The surface this nanobody covers on its target, a DUF695 domain-containing protein from Gimesia, is a stretch of β-sheet flanked by helices, with hydrophobic side chains lying among a few charged ones. Every structure and binding outcome described here comes from computation, and none has been measured.

Target sequence: MEDQWAVGQAEWEGQPLFVRYNTSVQDGHRKGDYPIKVGFALPFHAPSAEGLPGEDEMEQLGEIEELMEDYLGSDGVLVLVLTTGGMRELIFYVRPNTDIAGVHQRLMEDVTSHEVQCMGVEEPGWDSYYAFVSEWED

Starting nanobody: EVQLVESGGGLVQPGGSLTLSCAASGFIFEVVPMAWYRQAPGKKRELVAGINGNDSTDYMDSVKGRFTISRDNAKNSVYLQMNSLRAEDTAVYYCAALADLILGDTYWGQGTLVTVSS

Co-folded model of the target and the binder:
């Protein structure tokens, strides 16, 4: 069963922020299995004055997202996709013992269109996800 | 819990050298971009040097050629080798872990004081 997504738009540091967030995980039933927050960041080549990508770059970014999901497979859950300030950041939560450094190295080798930055920290409560999503929930 | 512990600061004469160390725990060290910042009295904290997960480095202009950032993933440590020190380099130096670029989470150490004085 595929996850469901919602979209939002806001302002972040004076520029537009576009967000996709995973609504299938909002009830928290999966977070016990995925205690590690992993972010992949993709700086844009030539962002617009508003910090947004062009059409060709958007296609490349979508292909990279699919590759990240393929490489993580069932070990990761994509929960947020943020676009602002000349950058896209994709936030996953992953299982313990996932070889995140290996996934990152493989992405850097296989993704030739963009630099792939990575960060990871234990966050079993999914605090970043819920704090961010609450901005759109009444 | 993310912890960053700096060491290696001290008093040094102009033209001297010093190596700062930062021991990290509580996150996936090898993928997280790391940086050194500094803050002189009455000044804003400024980026000195950064190193990402693929060991690519960047430096502020005034330290290029004098400072070298490096990381040792086996020891969960990042280093700043500072050569040809000047009075203007006097500051508290902070290790930082850039755990989230858009959401703005940066983790900081307590700082280590470097004083360059003749």
């Amino acid at each position: 069963m595929e996850d469901q997504w919602a979209v939002g738009q806001a302002e972040w540091e004076g520029q537009p922020l576009f967000v996709r967030y995973n609504t299938s995980v909002q009830d928290g039933h999966r977070k016990g299995d995925y205690p590690i927050k992993v972010g992949f960041a993709l700086p844009f080549h030539a962002p617009s004055a508003e910090g947004l990508p062009g059409e060709d770059e958007m296609e490349q970014l979508g292909e990279i997202e699919e590759l990240m999901e393929d490489y993580l497979g069932s070990d990761g859950v994509l929960v947020l996709v943020l676009t602002t300030g000349g950058m896209r950041e994709l936030i996953f939560y992953v299982r313990p013992n996932t070889d995140i450094a290996g996934v990152h190295q493989r992405l850097m080798e296989d993704v030739t269109s963009h630099e792939v930055q990575c960060m990871g920290v234990e966050e079993p409560g999914w605090d970043s996800y819920y704090a961010f999503v609450s901005e759109w929930e009444d | 819990e993310v912890q960053l512990v700096e060491s290696g600061g001290g008093l040094v004469q102009p033209g001297g050298s010093l190596t700062l160390s930062c021991a990290a725990s509580g996150f996936i060290f090898e993928v997280v971009p790391m940086a050194w910042y500094r803050q002189a009295p009455g000044k804003k904290r400024e980026l000195v040097a950064g190193i990402n997960g693929n060991d690519s480095t960047d430096y502020m202009d005034s330290v290029k050629g004098r400072f070298t950032i490096s990381r040792d993933n086996a020891k969960n440590s990042v280093y700043l080798q500072m050569n040809s020190l000047r009075a203007e380099d006097t500051a508290v130096y902070y290790c930082a872990a850039l755990a989230d670029l858009i959401l703005g989470d940066t983790y900081w150490g307590q700082g280590t004081l470097v004083t360059v004085s003749s």

Numbering is sequential along each chain and follows no antibody scheme. Residues belong to the binder unless identified as the target's. At the start, I28 in CDR1 makes a backbone hydrogen bond with target G120, while I102 and L103 in CDR3 gather around target L82. Each variant is built on and compared with the template, the best design so far.

## I28V and V31Y

What happens when I28V trims one CDR1 side chain and V31Y enlarges another? Computed binding goes down, and the starting design remains the template. I28 lay against target I100 and G120, and V31 against target A101, H104 and C118. The variant cannot be placed reliably, so its contacts are unknown. Valine may cover too little surface, or tyrosine may crowd the helix.

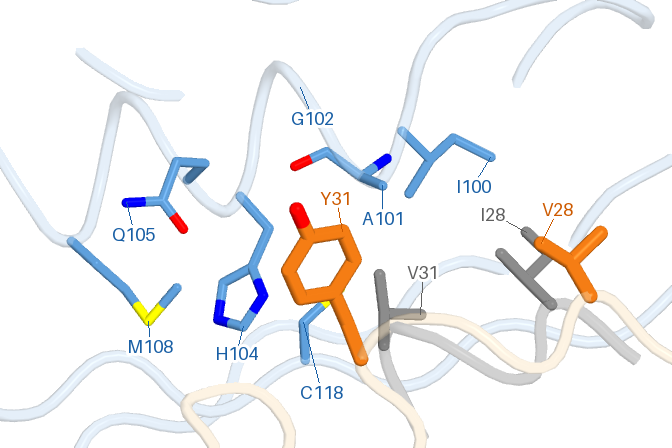
I28V and V31Y laid onto the earlier pose near target I100, A101, H104 and C118, with old side chains gray, new ones orange and target residues blue. Here and below, any dashes link polar atoms that lie close in one sampled model; the text counts only contacts that most of the models share.

## V32L and D100G

How does the design respond to V32L in CDR1 with D100G in CDR3? The pair is predicted to improve binding and enters the template. L32 gives up valine's contact with target M119, while G100 grazes that methionine where aspartate had no steady partner. G26 gains a backbone hydrogen bond with target E122, and V2 reaches target V121. Removing a charged side chain may help CDR3 settle, though the two mutations are not separated here.

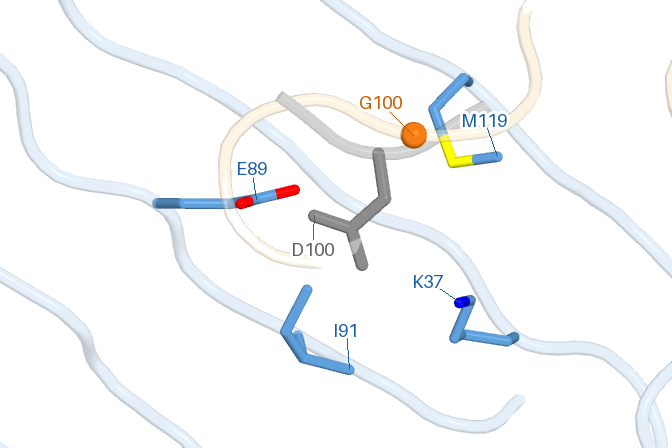
D100G beside target K37, E89, I91 and M119.

## L101I and L103K

What follows from changing two CDR3 leucines through L101I and L103K? Computed binding stays about level, so the template is kept. The binder repositions, and residue 101 moves from target A41 to target T84, M87 and E89, bonding to the glutamate through its backbone. K103 loses leucine's own bond to target E89 and its contacts with target L82 and F132. Gains and losses may cancel.

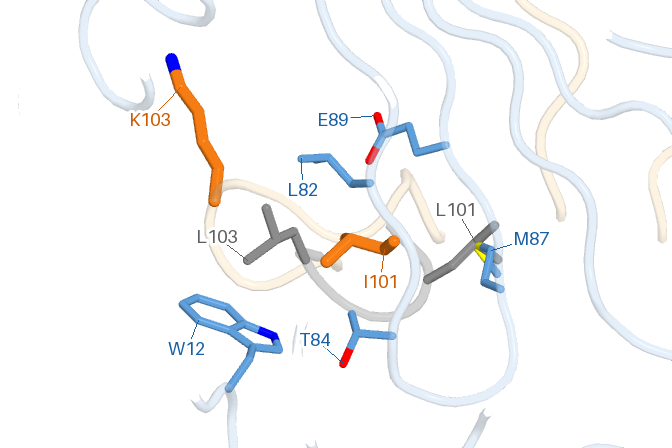
L101I and L103K near target L82, T84, M87 and E89, with the old binder laid onto the new pose.

## G53S and T106G

Where do G53S in CDR2 and T106G in CDR3 lead? Computed binding goes up, and both are carried forward. Neither position touches the target steadily before or after. As the binder moves, L101 leaves target A41 and L103 loses its backbone bond to target E89, so the contacts do not explain the gain.

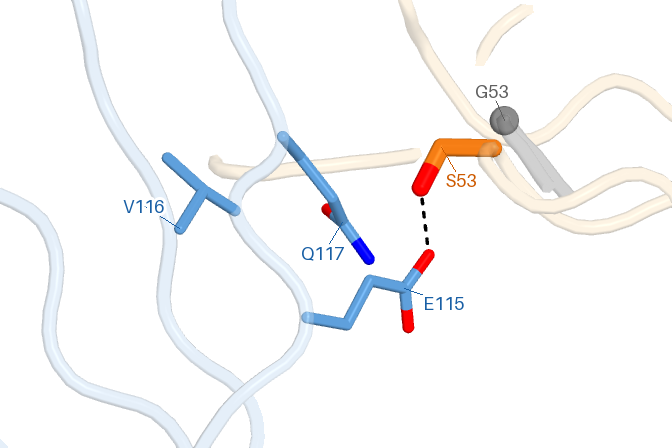
G53S near target E115, V116 and Q117, with the old binder overlaid on the new pose.

## F27P and F29L

What if F27P and F29L replace both CDR1 phenylalanines? They are predicted to impair binding severely and are dropped. F27 rested on target V121, whereas F29 had no lasting contact, and the variant finds no dependable placement. Proline restricts the backbone and might distort the segment that pairs with the target's strand, though losing F29 could also unsettle the loop.

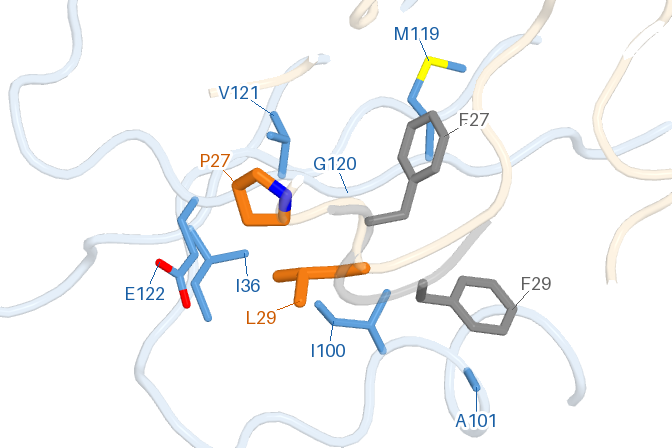
F27P and F29L near target I100, G120, V121 and E122.

## L98R

What does a positive charge in CDR3, from L98R, do? Computed binding rises sharply, and this variant becomes the template. Neither leucine nor arginine makes steady contact with the target, but other residues change partners. A97 meets target M119, the G100 backbone bonds to target Q117, and E30 reaches target A101, while L103 leaves target L82 and F132. Arginine probably acts indirectly, perhaps by favoring a different loop shape.

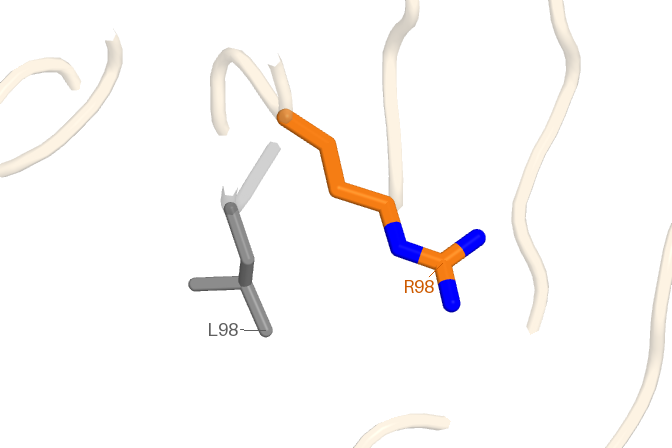
L98R, with no target residue close enough to be drawn.

## G100D

How does G100D, which restores the original CDR3 aspartate, fare? It is predicted to impair binding greatly, so glycine stays. In place of glycine's backbone bond to target Q117, aspartate forms a salt bridge with target K37 but also approaches the negative target E89. A97 and A99 both lose target M119. Repulsion and a disturbed loop seem to outweigh the salt bridge.

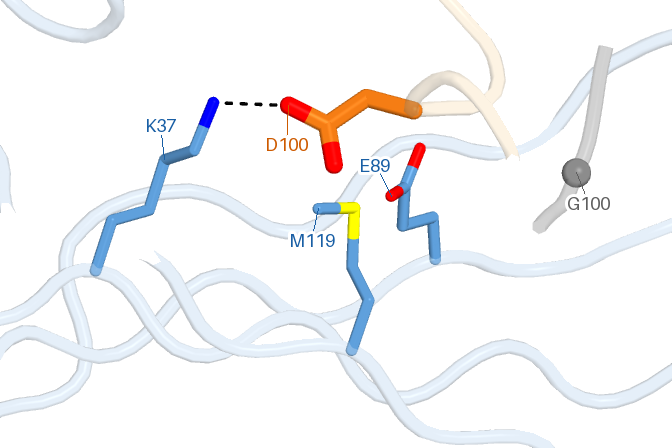
G100D near target K37, E89 and M119, with the old binder laid onto the new pose.

## L32F

What comes of placing an aromatic ring in CDR1 with L32F? Computed binding falls steeply, and leucine is retained. In the current template L32 sits against target M119, but with phenylalanine no trustworthy arrangement emerges. Both side chains are hydrophobic, which suggests that the ring's size or shape is the difficulty.

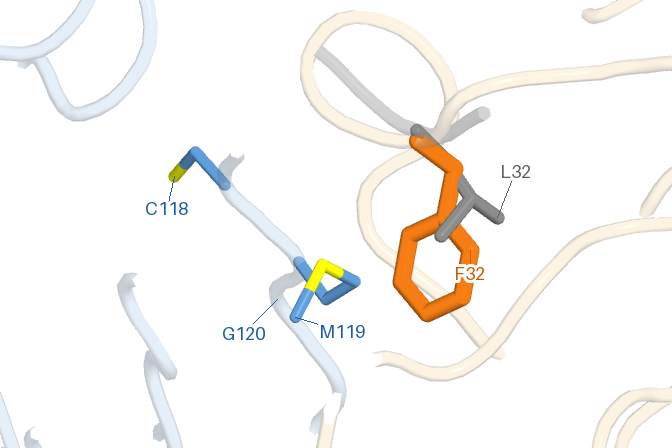
L32F beside target C118, M119 and G120.

## G100Y

How does CDR3 take to a tyrosine from G100Y? The prediction is a large loss of binding, and the template stands. Tyrosine spreads over target A41, E89, Q117, C118 and M119, exchanging glycine's bond to target Q117 for one to the backbone of target C118. Yet A97 and A99 leave target M119, and L101 leaves target G85. Aspartate caused the same losses, suggesting that a side chain here displaces its neighbors whatever its charge.

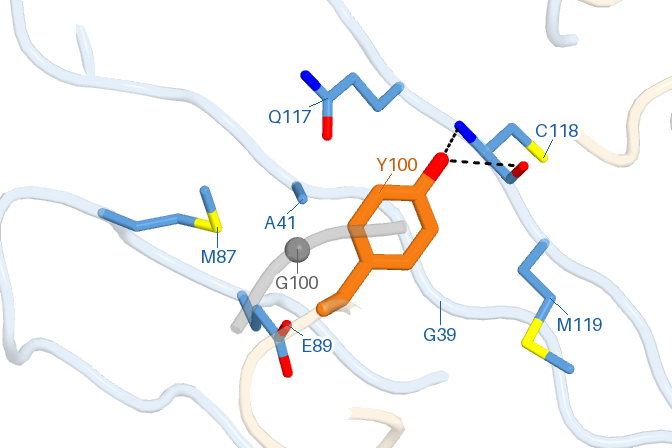
G100Y among target A41, E89, Q117, C118 and M119.

## G26R and L103Y

What results from G26R in CDR1 together with L103Y in CDR3? Computed binding goes far down, and neither is kept. In an altered pose, R26 only brushes target G120 and V121, without glycine's backbone bond to target E122. Y103 reaches target L82 and F132 but gives up target G39, M119 and the bond to E89. The lost hydrogen bonds may be the cost, though either mutation could be responsible.

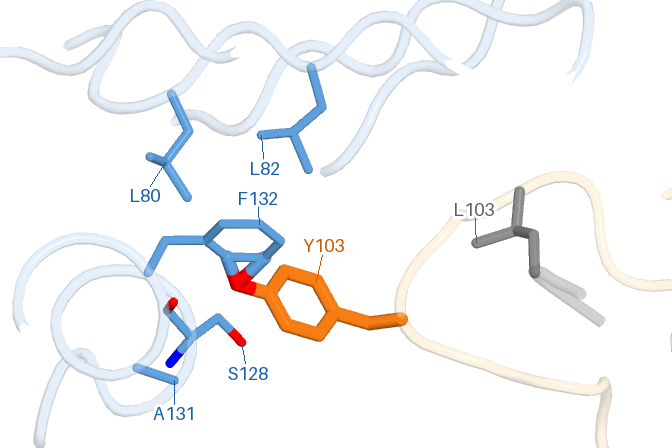
L103Y near target L80, L82 and F132, with the old binder superimposed on the new pose.

## F27I and L101Y

Suppose F27I removes a ring from CDR1 while L101Y adds one to CDR3: what then? Together they are predicted to impair binding strongly, leaving the template unchanged. I27 loses phenylalanine's hold on target M119 and V121. Residue 101 keeps its backbone bond to target E89 but swings from target T84, G85 and M87 toward target A41 and Q117 through M119. The binder moves and G26 unpairs from target E122, so both loops appear disturbed.

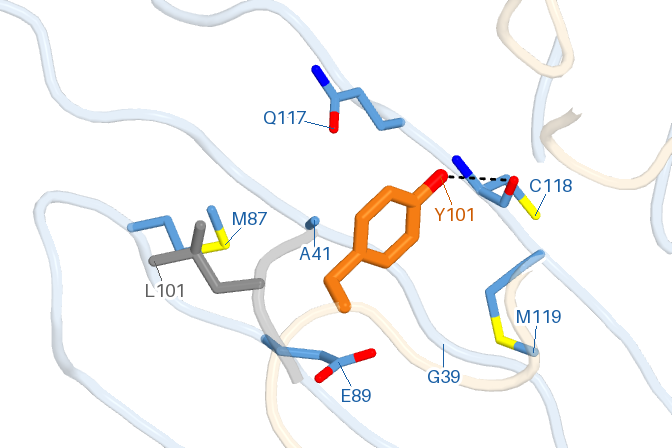
L101Y among target A41, E89, Q117, C118 and M119.

## E30L and G104S

What is the effect of E30L in CDR1 with G104S in CDR3? A large drop in computed binding rules the pair out. E30 lay against target A101, whereas L30 merely skims target C118 and M119. Serine, like glycine before it, hardly reaches target M119. The binder settles differently, losing V2's contacts and the G26 bond to target E122, and the added hydrophobic surface seems to offer little in return.

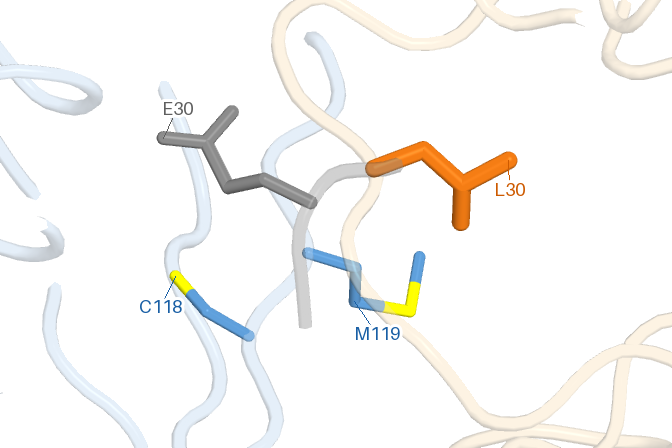
E30L near target C118 and M119, with the old binder laid onto the new pose.

## I102Y

How does tyrosine compare with isoleucine in CDR3, as I102Y? Predicted binding is much weaker, and isoleucine stays. I102 nestled among target W12, L17, L82, T84 and F132. Tyrosine keeps only target W12 and L82, along with the backbone bond to target E89, while neighboring L103 loses its bond to that glutamate. This mostly hydrophobic patch probably suits a compact, branched side chain better than a long ring with a polar tip.

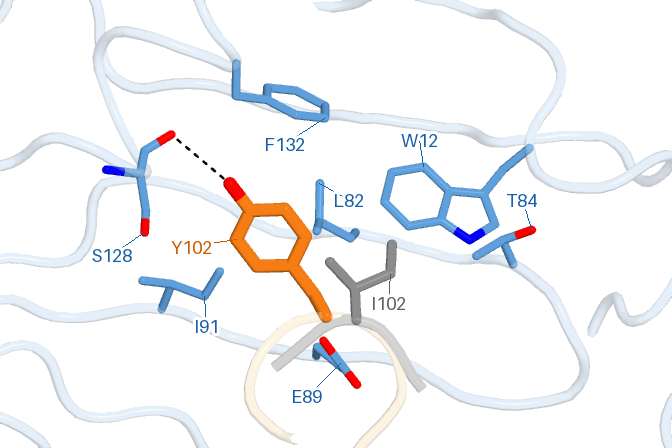
I102Y among target W12, L82, T84, E89 and F132.

## L101F

What does L101F do on its own in CDR3? It is predicted to impair binding heavily and is set aside. Like tyrosine, phenylalanine leaves target T84, G85 and M87 for the area around target A41 and M119. The binder reorients, and F27, L32 and A97 lose that methionine. Since this ring has no hydroxyl, aromatic bulk is the likelier problem, competing for surface that other residues already covered.

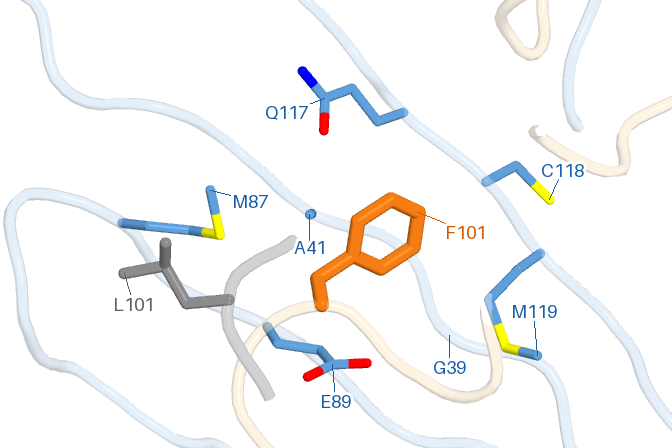
L101F near target A41, M87, E89 and M119.

## V31W and G100L

What happens when V31W in CDR1 and G100L in CDR3 both add hydrophobic surface? Computed binding declines markedly, and the template holds. W31 keeps target H104, adds target M108 and pairs with the backbone of target C118, but loses target A101. L100 covers target G39, A41, E89, I91 and M119 without glycine's bond to target Q117. The extra bulk may push the binder out of position, since G26 also loses its bond to target E122.

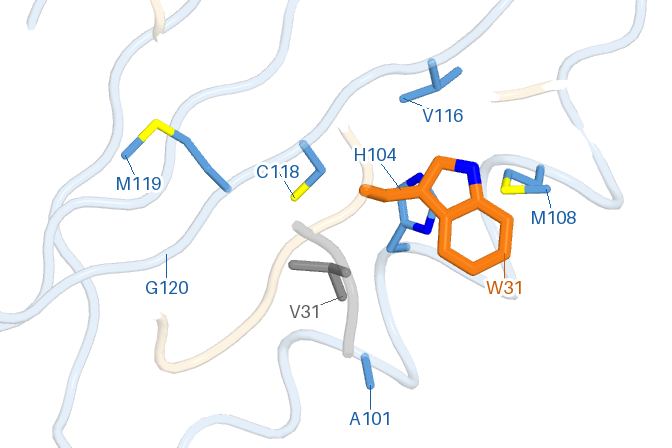
V31W beside target A101, H104, M108 and C118.

## G100Q and G104K

How do G100Q and G104K, two long polar side chains in CDR3, perform? Binding is predicted to be far poorer, so both glycines remain. Q100 makes only glancing contact with target A41 and Q117 and lacks glycine's backbone bond. K104 loses even the faint contact with target M119, and F27 and A97 leave that residue too. This fits a preference for glycine at binder position 100, though lysine may contribute.

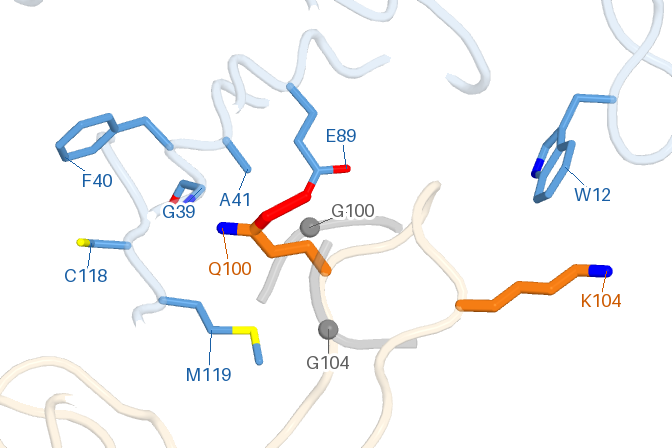
G100Q and G104K near target W12, A41, E89 and M119.

## I102L and L103Y

What do the adjacent CDR3 mutations I102L and L103Y bring? Computed binding goes down a long way, and neither is adopted. L102 retains target L82 and F132 but loses target W12, L17 and T84. Y103 turns from target G39 and M119 to hydrogen-bond with target K37. In the rearranged complex, neither backbone bonds to target E89 any longer, which plausibly loosens the loop.

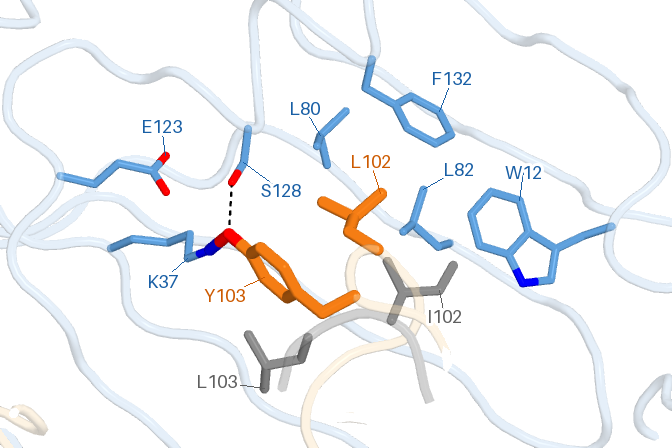
I102L and L103Y near target W12, K37, L82 and F132.

## What the target asks of a binder

The best design carries V32L, G53S, L98R, D100G and T106G. It is predicted to bind far better than the starting nanobody, and its interface is modelled with confidence.

Final nanobody: EVQLVESGGGLVQPGGSLTLSCAASGFIFEVLPMAWYRQAPGKKRELVAGINSNDSTDYMDSVKGRFTISRDNAKNSVYLQMNSLRAEDTAVYYCAARAGLILGDGYWGQGTLVTVSS

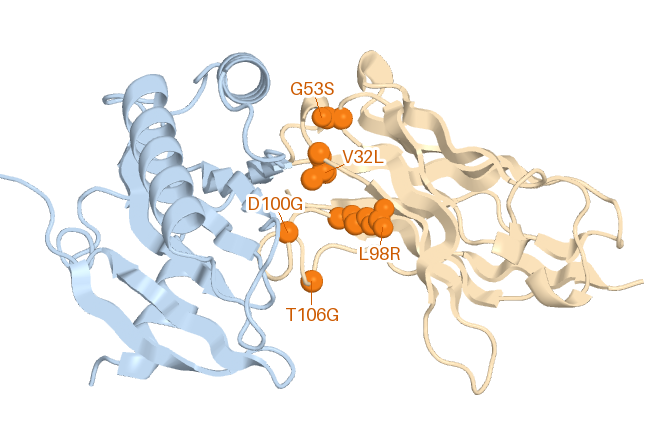
The whole final complex, with the target pale blue, the binder pale orange and side chains that differ from the start as orange spheres.

The predictions favor a CDR1 that pairs backbone to backbone with the target's strand, G26 with target E122 and I28 with target G120. Hydrophobic side chains surround that pairing: aromatic F27 on target M119 and V121, small V31 against target A101 and H104, and aliphatic L32 on target M119.

In CDR3, they favor glycine at 100, bonding to target Q117 while small A97 and A99 lie against target M119. Aliphatic L101, I102 and L103 all offer backbone hydrogen bonds to target E89, and I102 fills the patch around target W12, L82 and F132. Arginine is preferred to leucine at 98 despite making no steady contact.

They argue against aromatic rings at binder positions 32, 101 and 102, and against replacing G100. The case for preserving G26, F27, I28 and V31 is less certain, because those were changed only in pairs. On this surface, a larger side chain's new contacts are not expected to help if they cost the surrounding loops their own.